# Editing a minibinder for 6,7-dimethyl-8-ribityllumazine synthase

The target is bacterial 6,7-dimethyl-8-ribityllumazine synthase.

Target sequence: MTKVIEGDFSANTAKFTLVVGRFNSAIVDNLCAGAIDTLRRQGVPEANITVVRVPGAYEMPLAAQRVAAKGGTDAIIALGAVIRGGTPHFDFVAGECSSGLARVSLDHDIPIAFGVLTTDTIEQAVERSGTKAGNKGADVAMTALEMVSLLRNIG

Starting binder sequence: SEKEEKVYQMLKEAIEDVYRKYDPDMSEEEVEEQARKIAKNLLEEYKANPEDQYVILKGKKYYIKDLLQ

Modelled complex:
Amino acid sequence: MTKVIEGDFSANTAKFTLVVGRFNSAIVDNLCAGAIDTLRRQGVPEANITVVRVPGAYEMPLAAQRVAAKGGTDAIIALGAVIRGGTPHFDFVAGECSSGLARVSLDHDIPIAFGVLTTDTIEQAVERSGTKAGNKGADVAMTALEMVSLLRNIG
Amino acid sequence: SEKEEKVYQMLKEAIEDVYRKYDPDMSEEEVEEQARKIAKNLLEEYKANPEDQYVILKGKKYYIKDLLQ
Repeated sequence: MTKVIEGDFSANTAKFTLVVGRFNSAIVDNLCAGAIDTLRRQGVPEANITVVRVPGAYEMPLAAQRVAAKGGTDAIIALGAVIRGGTPHFDFVAGECSSGLARVSLDHDIPIAFGVLTTDTIEQAVERSGTKAGNKGADVAMTALEMVSLLRNIG
Repeated sequence: SEKEEKVYQMLKEAIEDVYRKYDPDMSEEEVEEQARKIAKNLLEEYKANPEDQYVILKGKKYYIKDLLQ
């Protein structure tokens, strides 16, 4: 019989660090509120949630690396918003953020949930940051909870 | 300035339209408050670095850099 290993959302004694960009702060603060609300609704104590503010998405990998290396955090949730302009700057920032966070996650064996909006339009970013269409911050908070549980189950 | 106020109002209107479309039960007071917060933030960011960001109103694309010139 196939053995299936899954996570759940019960890792509420775990500690989470949210790495939160300041750029596009009105949008990103909505993501952050959604993430914190979600963790709290799943039973994570407020004392187990730490917020680290960074200038923007490009700075997230270094901050996440320091958080991971310090210890005491079970999962990292990256929250930011990068909205496309017509120049290659958007692709560079989004790519370096995504690639850098993936490297930190693998190098430090820590789940990093990617809640950085990378959208073509302002409207798309607003849509995904606290409308009935969803809150990406809430979604990645659930991902972080599941990943902590999953990794514990793998052993 | 007059150009900045126009950009702010265009951003605010576009954002209000998103909330009305996706949260039709949201009060007009809350729609306006959220749109104001986001539009003010985006105007400040785009004044400093407008690149090729744009806003869509009634199906037409308006580049922020063009509106601020």

Every structure and binding effect described here is a computational prediction, not a measurement.

## D23->Q

Problem: The binder's D23, in the loop after helix 1, rests against the target's K132. Tighter or looser binding after D23->Q?

Solution: Looser, by prediction. Q23 touches the target's T131 and hydrogen-bonds to its K132 backbone, while binder P24 now meets K132. Losing a negative charge beside that lysine may outweigh these additions. The starting design remains the current lead.

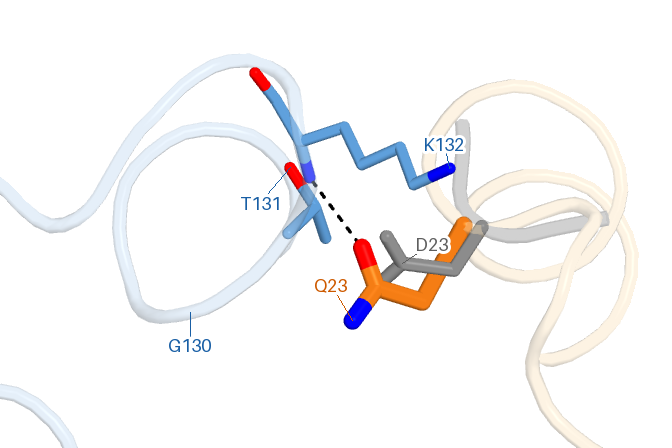
D23->Q, with the old side chain in gray, the new one in orange, and target residues G130, T131 and K132 in blue. Throughout, dashed lines are the polar contacts of just the one model drawn; the text goes by what most predictions agree on, which may be fewer bonds.

## I15->V

Problem: In binder helix 1, I15 leans on the target's V126. Is shortening it with I15->V worth it?

Solution: Not for binding; no real change is expected. V15 still reaches the target's V126, so a slightly smaller branched hydrophobe seems to do the same job. The current lead keeps I15.

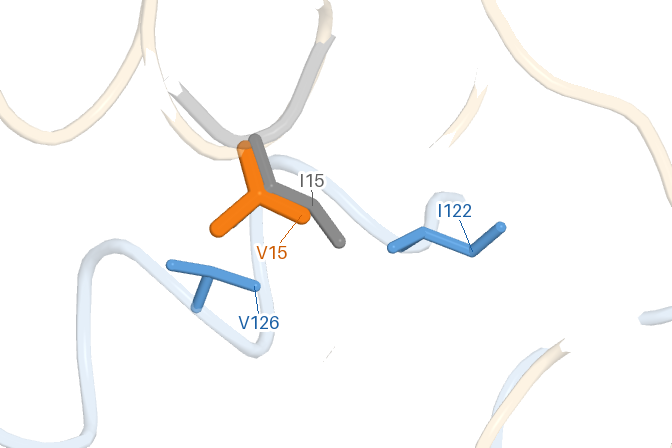
I15->V beside target residues I122 and V126.

## K37->L

Problem: K37, in binder helix 2, only grazes the target's A26. Does K37->L leave binding increased, decreased or unchanged?

Solution: Increased, in the prediction. L37 has just as little contact with A26, but a hydrogen bond appears between binder Q34 and target N30. Leucine suits helices and may steady this one, helping to position Q34 a turn away. This mutant becomes the current lead.

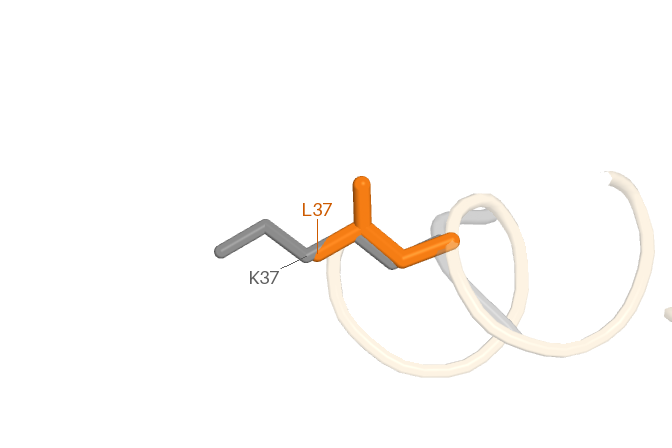
K37->L on the binder, with no target residue near enough to draw.

## Y54->Q

Problem: On binder strand 1, Y54 lies against the target's R84 and G85, sharing a backbone-to-backbone hydrogen bond with G85. Tighter or looser after Y54->Q?

Solution: Looser, as computed, so Y54 stays. Q54 keeps both interactions with the target's G85 but loses R84, and the bond from binder Q34 to target N30 disappears. That second loss may contribute, though this mutant cannot separate the two.

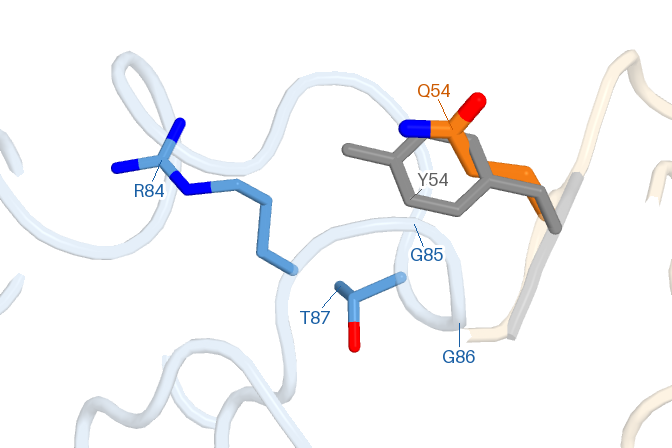
Y54->Q with target residues R84, G85, G86 and T87.

## K58->R

Problem: The binder's loop residue K58 hydrogen-bonds through its backbone to the target's E123. Is K58->R worth making?

Solution: Not for binding, which is predicted to stay about level. R58 makes the same bond, as one might expect when the contact uses the backbone and the charge is preserved. The edit is not carried forward.

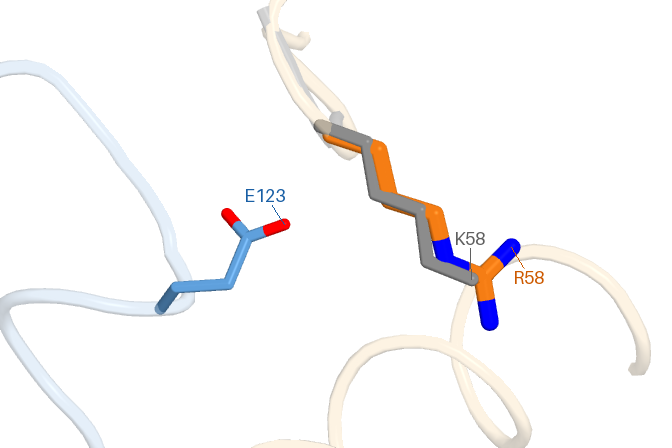
K58->R next to the target's E123.

## Y54->S

Problem: Y54->S removes the ring from the binder strand residue that contacts the target's R84 and G85. Is binding increased, decreased or unchanged?

Solution: Essentially unchanged, by prediction. S54 retains only the backbone hydrogen bond with the target's G85. The ring therefore looks dispensable, and losing R84 is unlikely to explain the glutamine result on its own. The current lead keeps Y54.

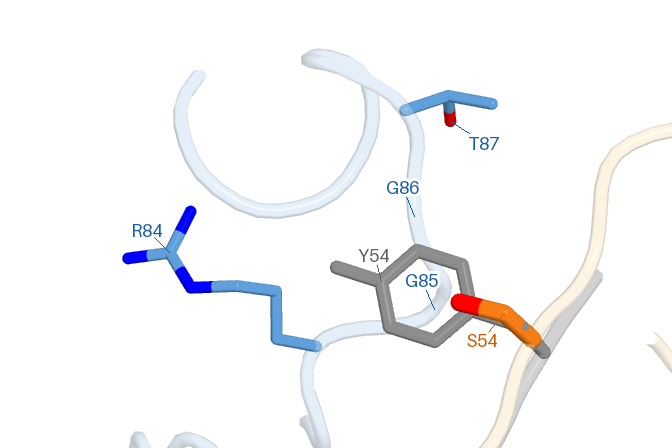
Y54->S alongside target residues R84, G85, G86 and T87.

## Y46->S

Problem: In the current lead, Y46 of helix 2 just brushes the target's I122. Tighter or looser after Y46->S?

Solution: Looser is the prediction, and the edit is dropped. S46 has no stable target contact, and other binder residues shift: I15 loses the target's I122, while Y54 loses R84 and its backbone bond with G85. New contacts, from binder Y54 to target T121 and from the binder's I56 backbone to target E123, apparently do not compensate. The ring at position 46 may brace its neighbors.

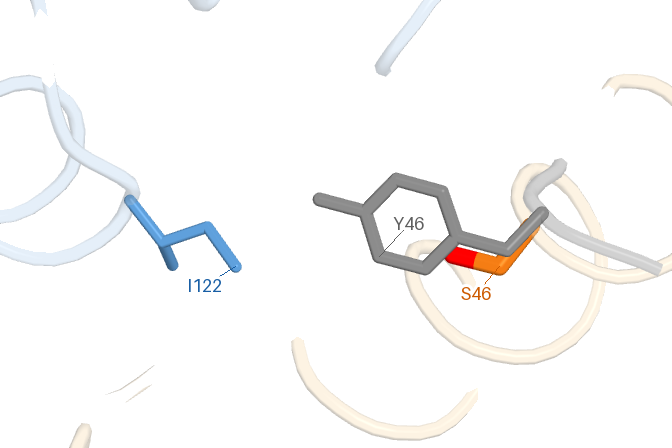
Y46->S near the target's I122.

## V18->H

Problem: V18, in binder helix 1, nestles among the target's E123, V126 and E127. Is a polar ring here, through V18->H, worth it?

Solution: Probably not; binding is predicted to fall. H18 touches the target's E123 and hydrogen-bonds to its backbone and to E127, but loses V126. Binder Y19 and Y22 also lose target T131, and binder D23 loses target K132. The larger side chain seems to wedge this patch apart, so V18 stays.

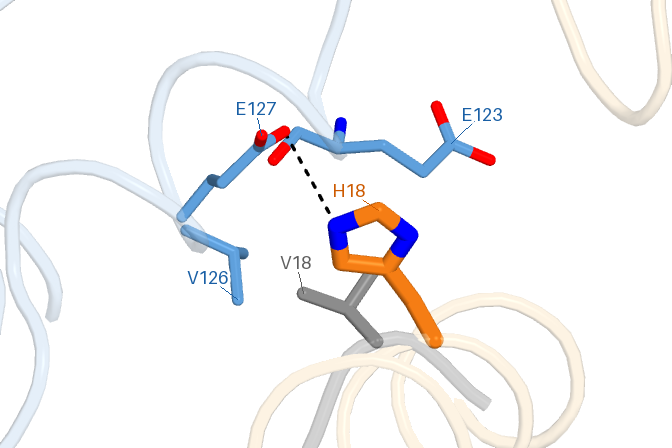
V18->H among target residues E123, V126 and E127.

## I56->L

Problem: On binder strand 1, I56 sits against the target's T121. How should I56->L be classified: binding increased, decreased or unchanged?

Solution: About unchanged, as modelled. L56 also meets T121, suggesting that this contact tolerates a different branching pattern in a hydrophobe of equal size. The current lead retains I56.

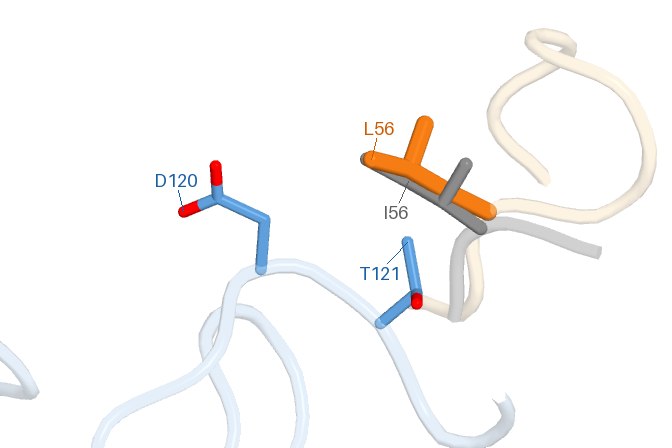
I56->L with target residues D120 and T121.

## I15->A

Problem: In the current lead, I15 of helix 1 touches both I122 and V126 on the target. Tighter or looser after I15->A?

Solution: Far looser, by prediction, and I15 stays. The mutant cannot be placed reliably on the target, so there are no new contacts to interpret. Unlike valine, alanine is probably too short to cover this hydrophobic patch.

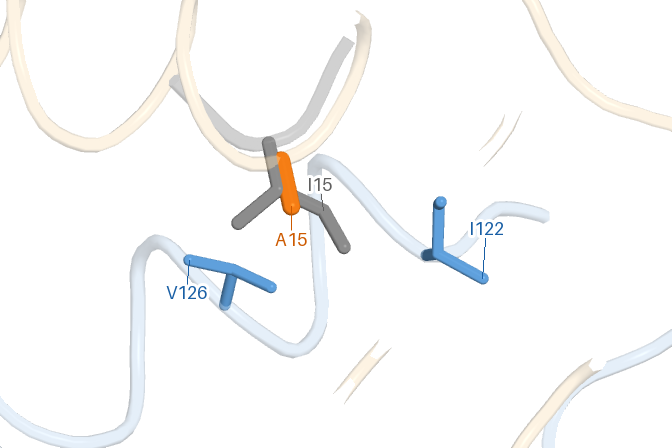
I15->A with the target's I122 and V126.

## Y46->F

Problem: Y46->F removes the hydroxyl from the binder helix 2 residue that skims the target's I122. Worth it?

Solution: Not for binding; little change is expected. F46 lightly touches the target's G86 and I122. Taken with the serine mutant, this suggests that the ring's bulk matters and the hydroxyl adds little. The current lead keeps Y46.

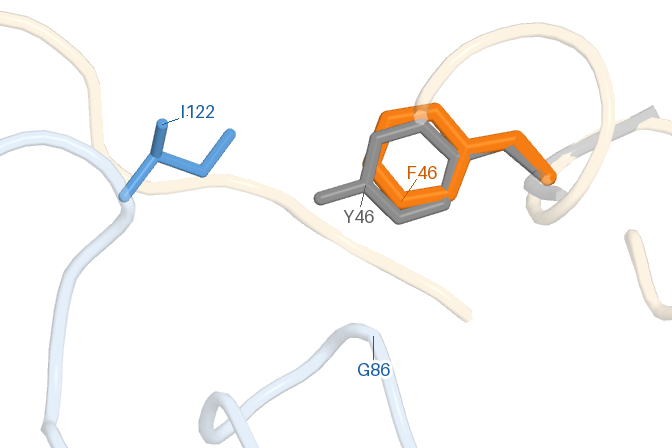
Y46->F near target residues G86 and I122.

## K58->P

Problem: K58->P puts proline where the binder's loop backbone hydrogen-bonds to the target's E123. Is binding increased, decreased or unchanged?

Solution: Decreased, as computed. P58 makes only glancing contact with E123, and the bond between binder Q34 and target N30 is also lost. Proline lacks the backbone NH that lysine and arginine both offer, which likely explains the difference. The edit is set aside.

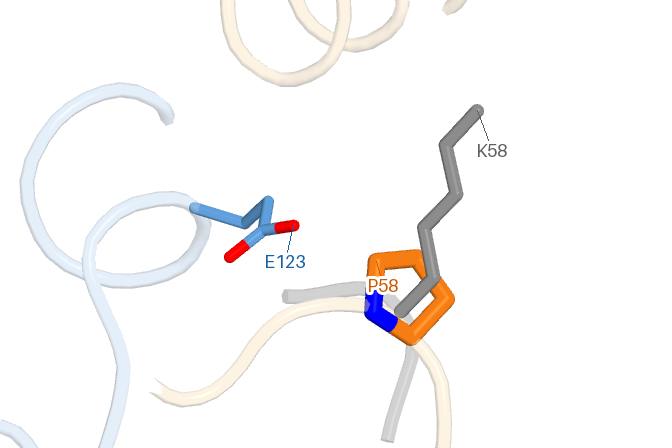
K58->P beside the target's E123.

## Y54->N

Problem: Y54->N places a short amide at the binder strand position that meets the target's R84 and G85. Tighter or looser?

Solution: Neither, really, in the prediction, so Y54 remains. N54 keeps the backbone pairing with the target's G85 and also bonds to that backbone through its side chain. Glutamine keeps the pairing too, so the local contacts do not explain why it fares worse than asparagine and serine.

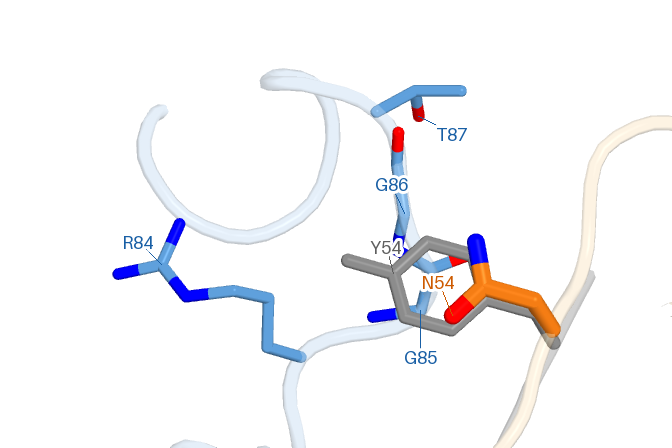
Y54->N with the target's R84, G85, G86 and T87.

## V55->A

Problem: V55, on binder strand 1, presses against the target's I122. Is trimming it with V55->A worth it?

Solution: Probably, yes. A gain in binding is predicted, and this mutant becomes the current lead, carrying K37->L with it. A55 only grazes I122, so the contacts do not explain the gain. Perhaps the smaller side chain lets the surrounding residues settle more comfortably.

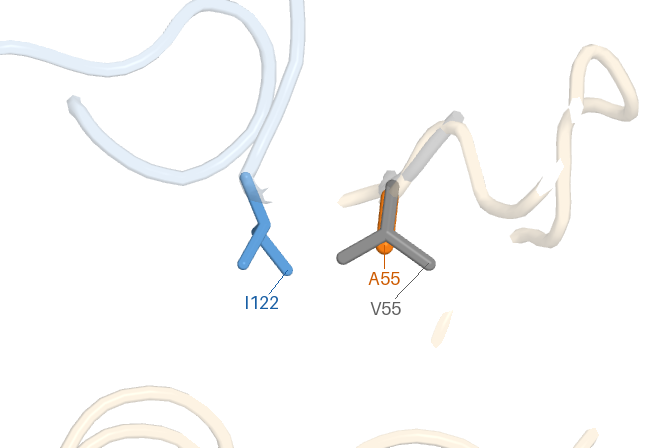
V55->A next to the target's I122.

## I15->F

Problem: I15->F brings an aromatic ring to where binder helix 1 meets the target's I122 and V126. Is binding increased, decreased or unchanged?

Solution: Sharply decreased, by prediction, with no dependable arrangement of the complex. Phenylalanine is hydrophobic but probably too bulky here. Together with valine and alanine, it points to a narrow size window. The current lead keeps I15.

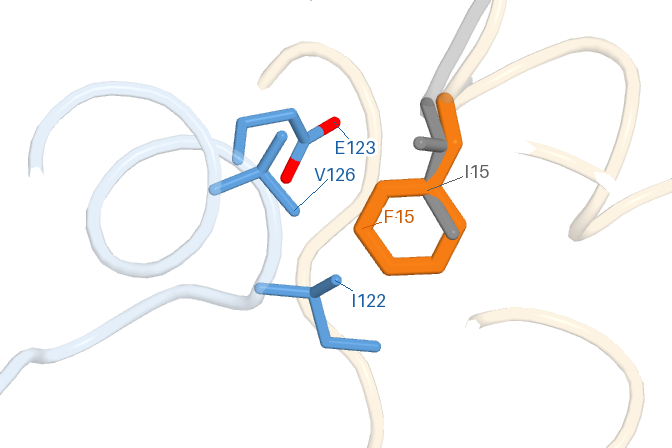
I15->F overlaid on the earlier design's pose, with target residues I122, E123 and V126.

## E45->S

Problem: E45, in binder helix 2, lies against the target's F23. Tighter or looser after E45->S?

Solution: Neither, really; modelled binding is about the same. S45 hardly reaches F23, and binder Q53 loses its hydrogen bond to the target's G86 backbone. Neither interaction appears critical, but the edit offers no gain and is not kept.

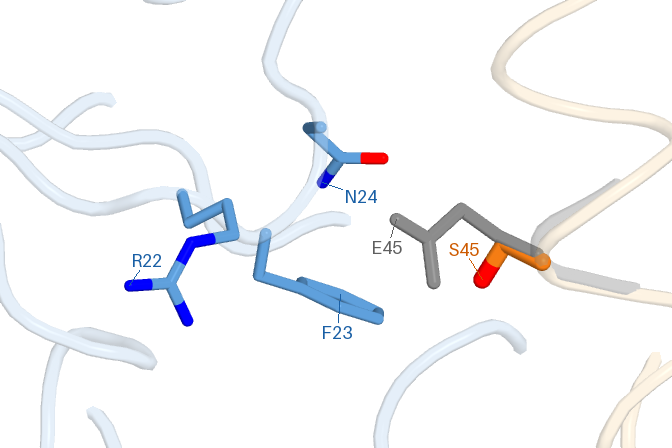
E45->S with target residues R22, F23 and N24.

## Y19->D

Problem: Y19, in binder helix 1, covers the target's V126 and T131. Is Y19->D worth making?

Solution: Probably not; binding is predicted to fall steeply. The binder adopts a different pose, with D19 touching the target's N24 and S25 and hydrogen-bonding to their backbones and the S25 side chain. A short, charged residue likely suits the nonpolar surface of V126 poorly, undermining the original fit. Y19 stays.

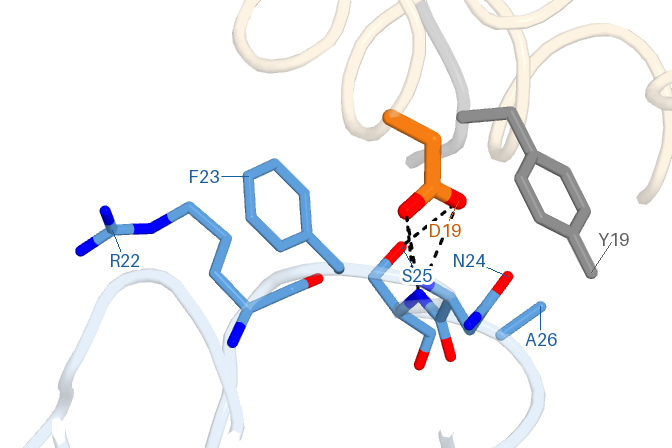
Y19->D, with the earlier binder overlaid on the mutant's pose, beside target residues R22, F23, N24, S25 and A26.

## V18->Y

Problem: V18->Y enlarges the binder helix 1 residue that contacts the target's E123, V126 and E127. Is binding increased, decreased or unchanged?

Solution: Greatly decreased, as computed, and the edit is discarded. No trustworthy placement on the target emerges. As with histidine, the likely trouble is a ring in a space suited to valine, and tyrosine is larger still.

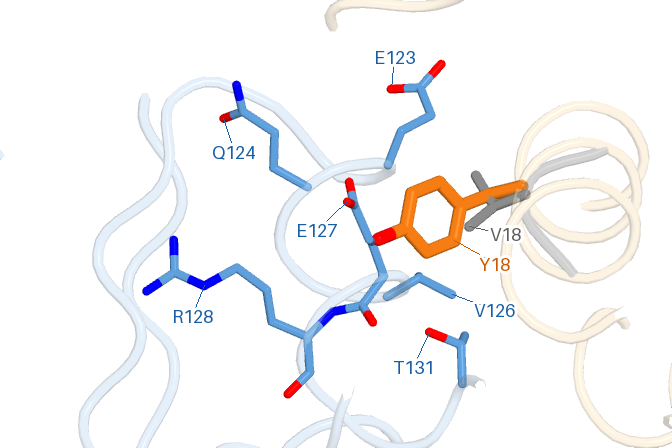
V18->Y overlaid on the earlier design's pose, with target residues E123, Q124, V126, E127, R128 and T131.

## The final design: K37->L and V55->A

The best design combines K37->L and V55->A, and it is predicted to bind far better than the start, with a confidently modelled interface.

Final binder sequence: SEKEEKVYQMLKEAIEDVYRKYDPDMSEEEVEEQARLIAKNLLEEYKANPEDQYAILKGKKYYIKDLLQ

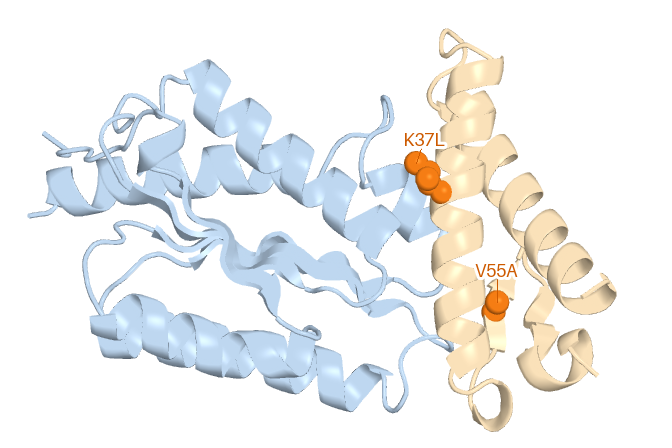
The whole final complex, with the target in pale blue, the binder in pale orange, and the side chains from K37->L and V55->A as orange spheres.

## What this target wants from a binder

The predictions favor a closely fitted hydrophobic face against the target helix bearing I122 and V126. Binder position 15 does best with isoleucine or valine, position 18 with compact valine, and position 19 with tyrosine over aspartate. Binder I38 and L42 also contact this patch, though neither is tested.

Around that center, the predictions favor an aromatic ring at binder position 46 and a backbone NH at 58 for the target's E123. Leucine at 37 and alanine at 55 help despite little direct contact. Binder position 54 pairs with the target's G85 backbone and accepts tyrosine, serine or asparagine, while 56 tolerates leucine and 45 serine.

The final model also has polar links from binder Y22, D25, Q34 and N41 to target E127, K132, N30 and S25, respectively, although no edit isolates their value.

On the binder, the predictions argue against alanine at 15, rings at 15 or 18, aspartate at 19, glutamine at 23 or 54, serine at 46 and proline at 58. Several of these add hydrogen bonds and still weaken predicted binding, so preserving the close fit looks more useful than adding polar contacts.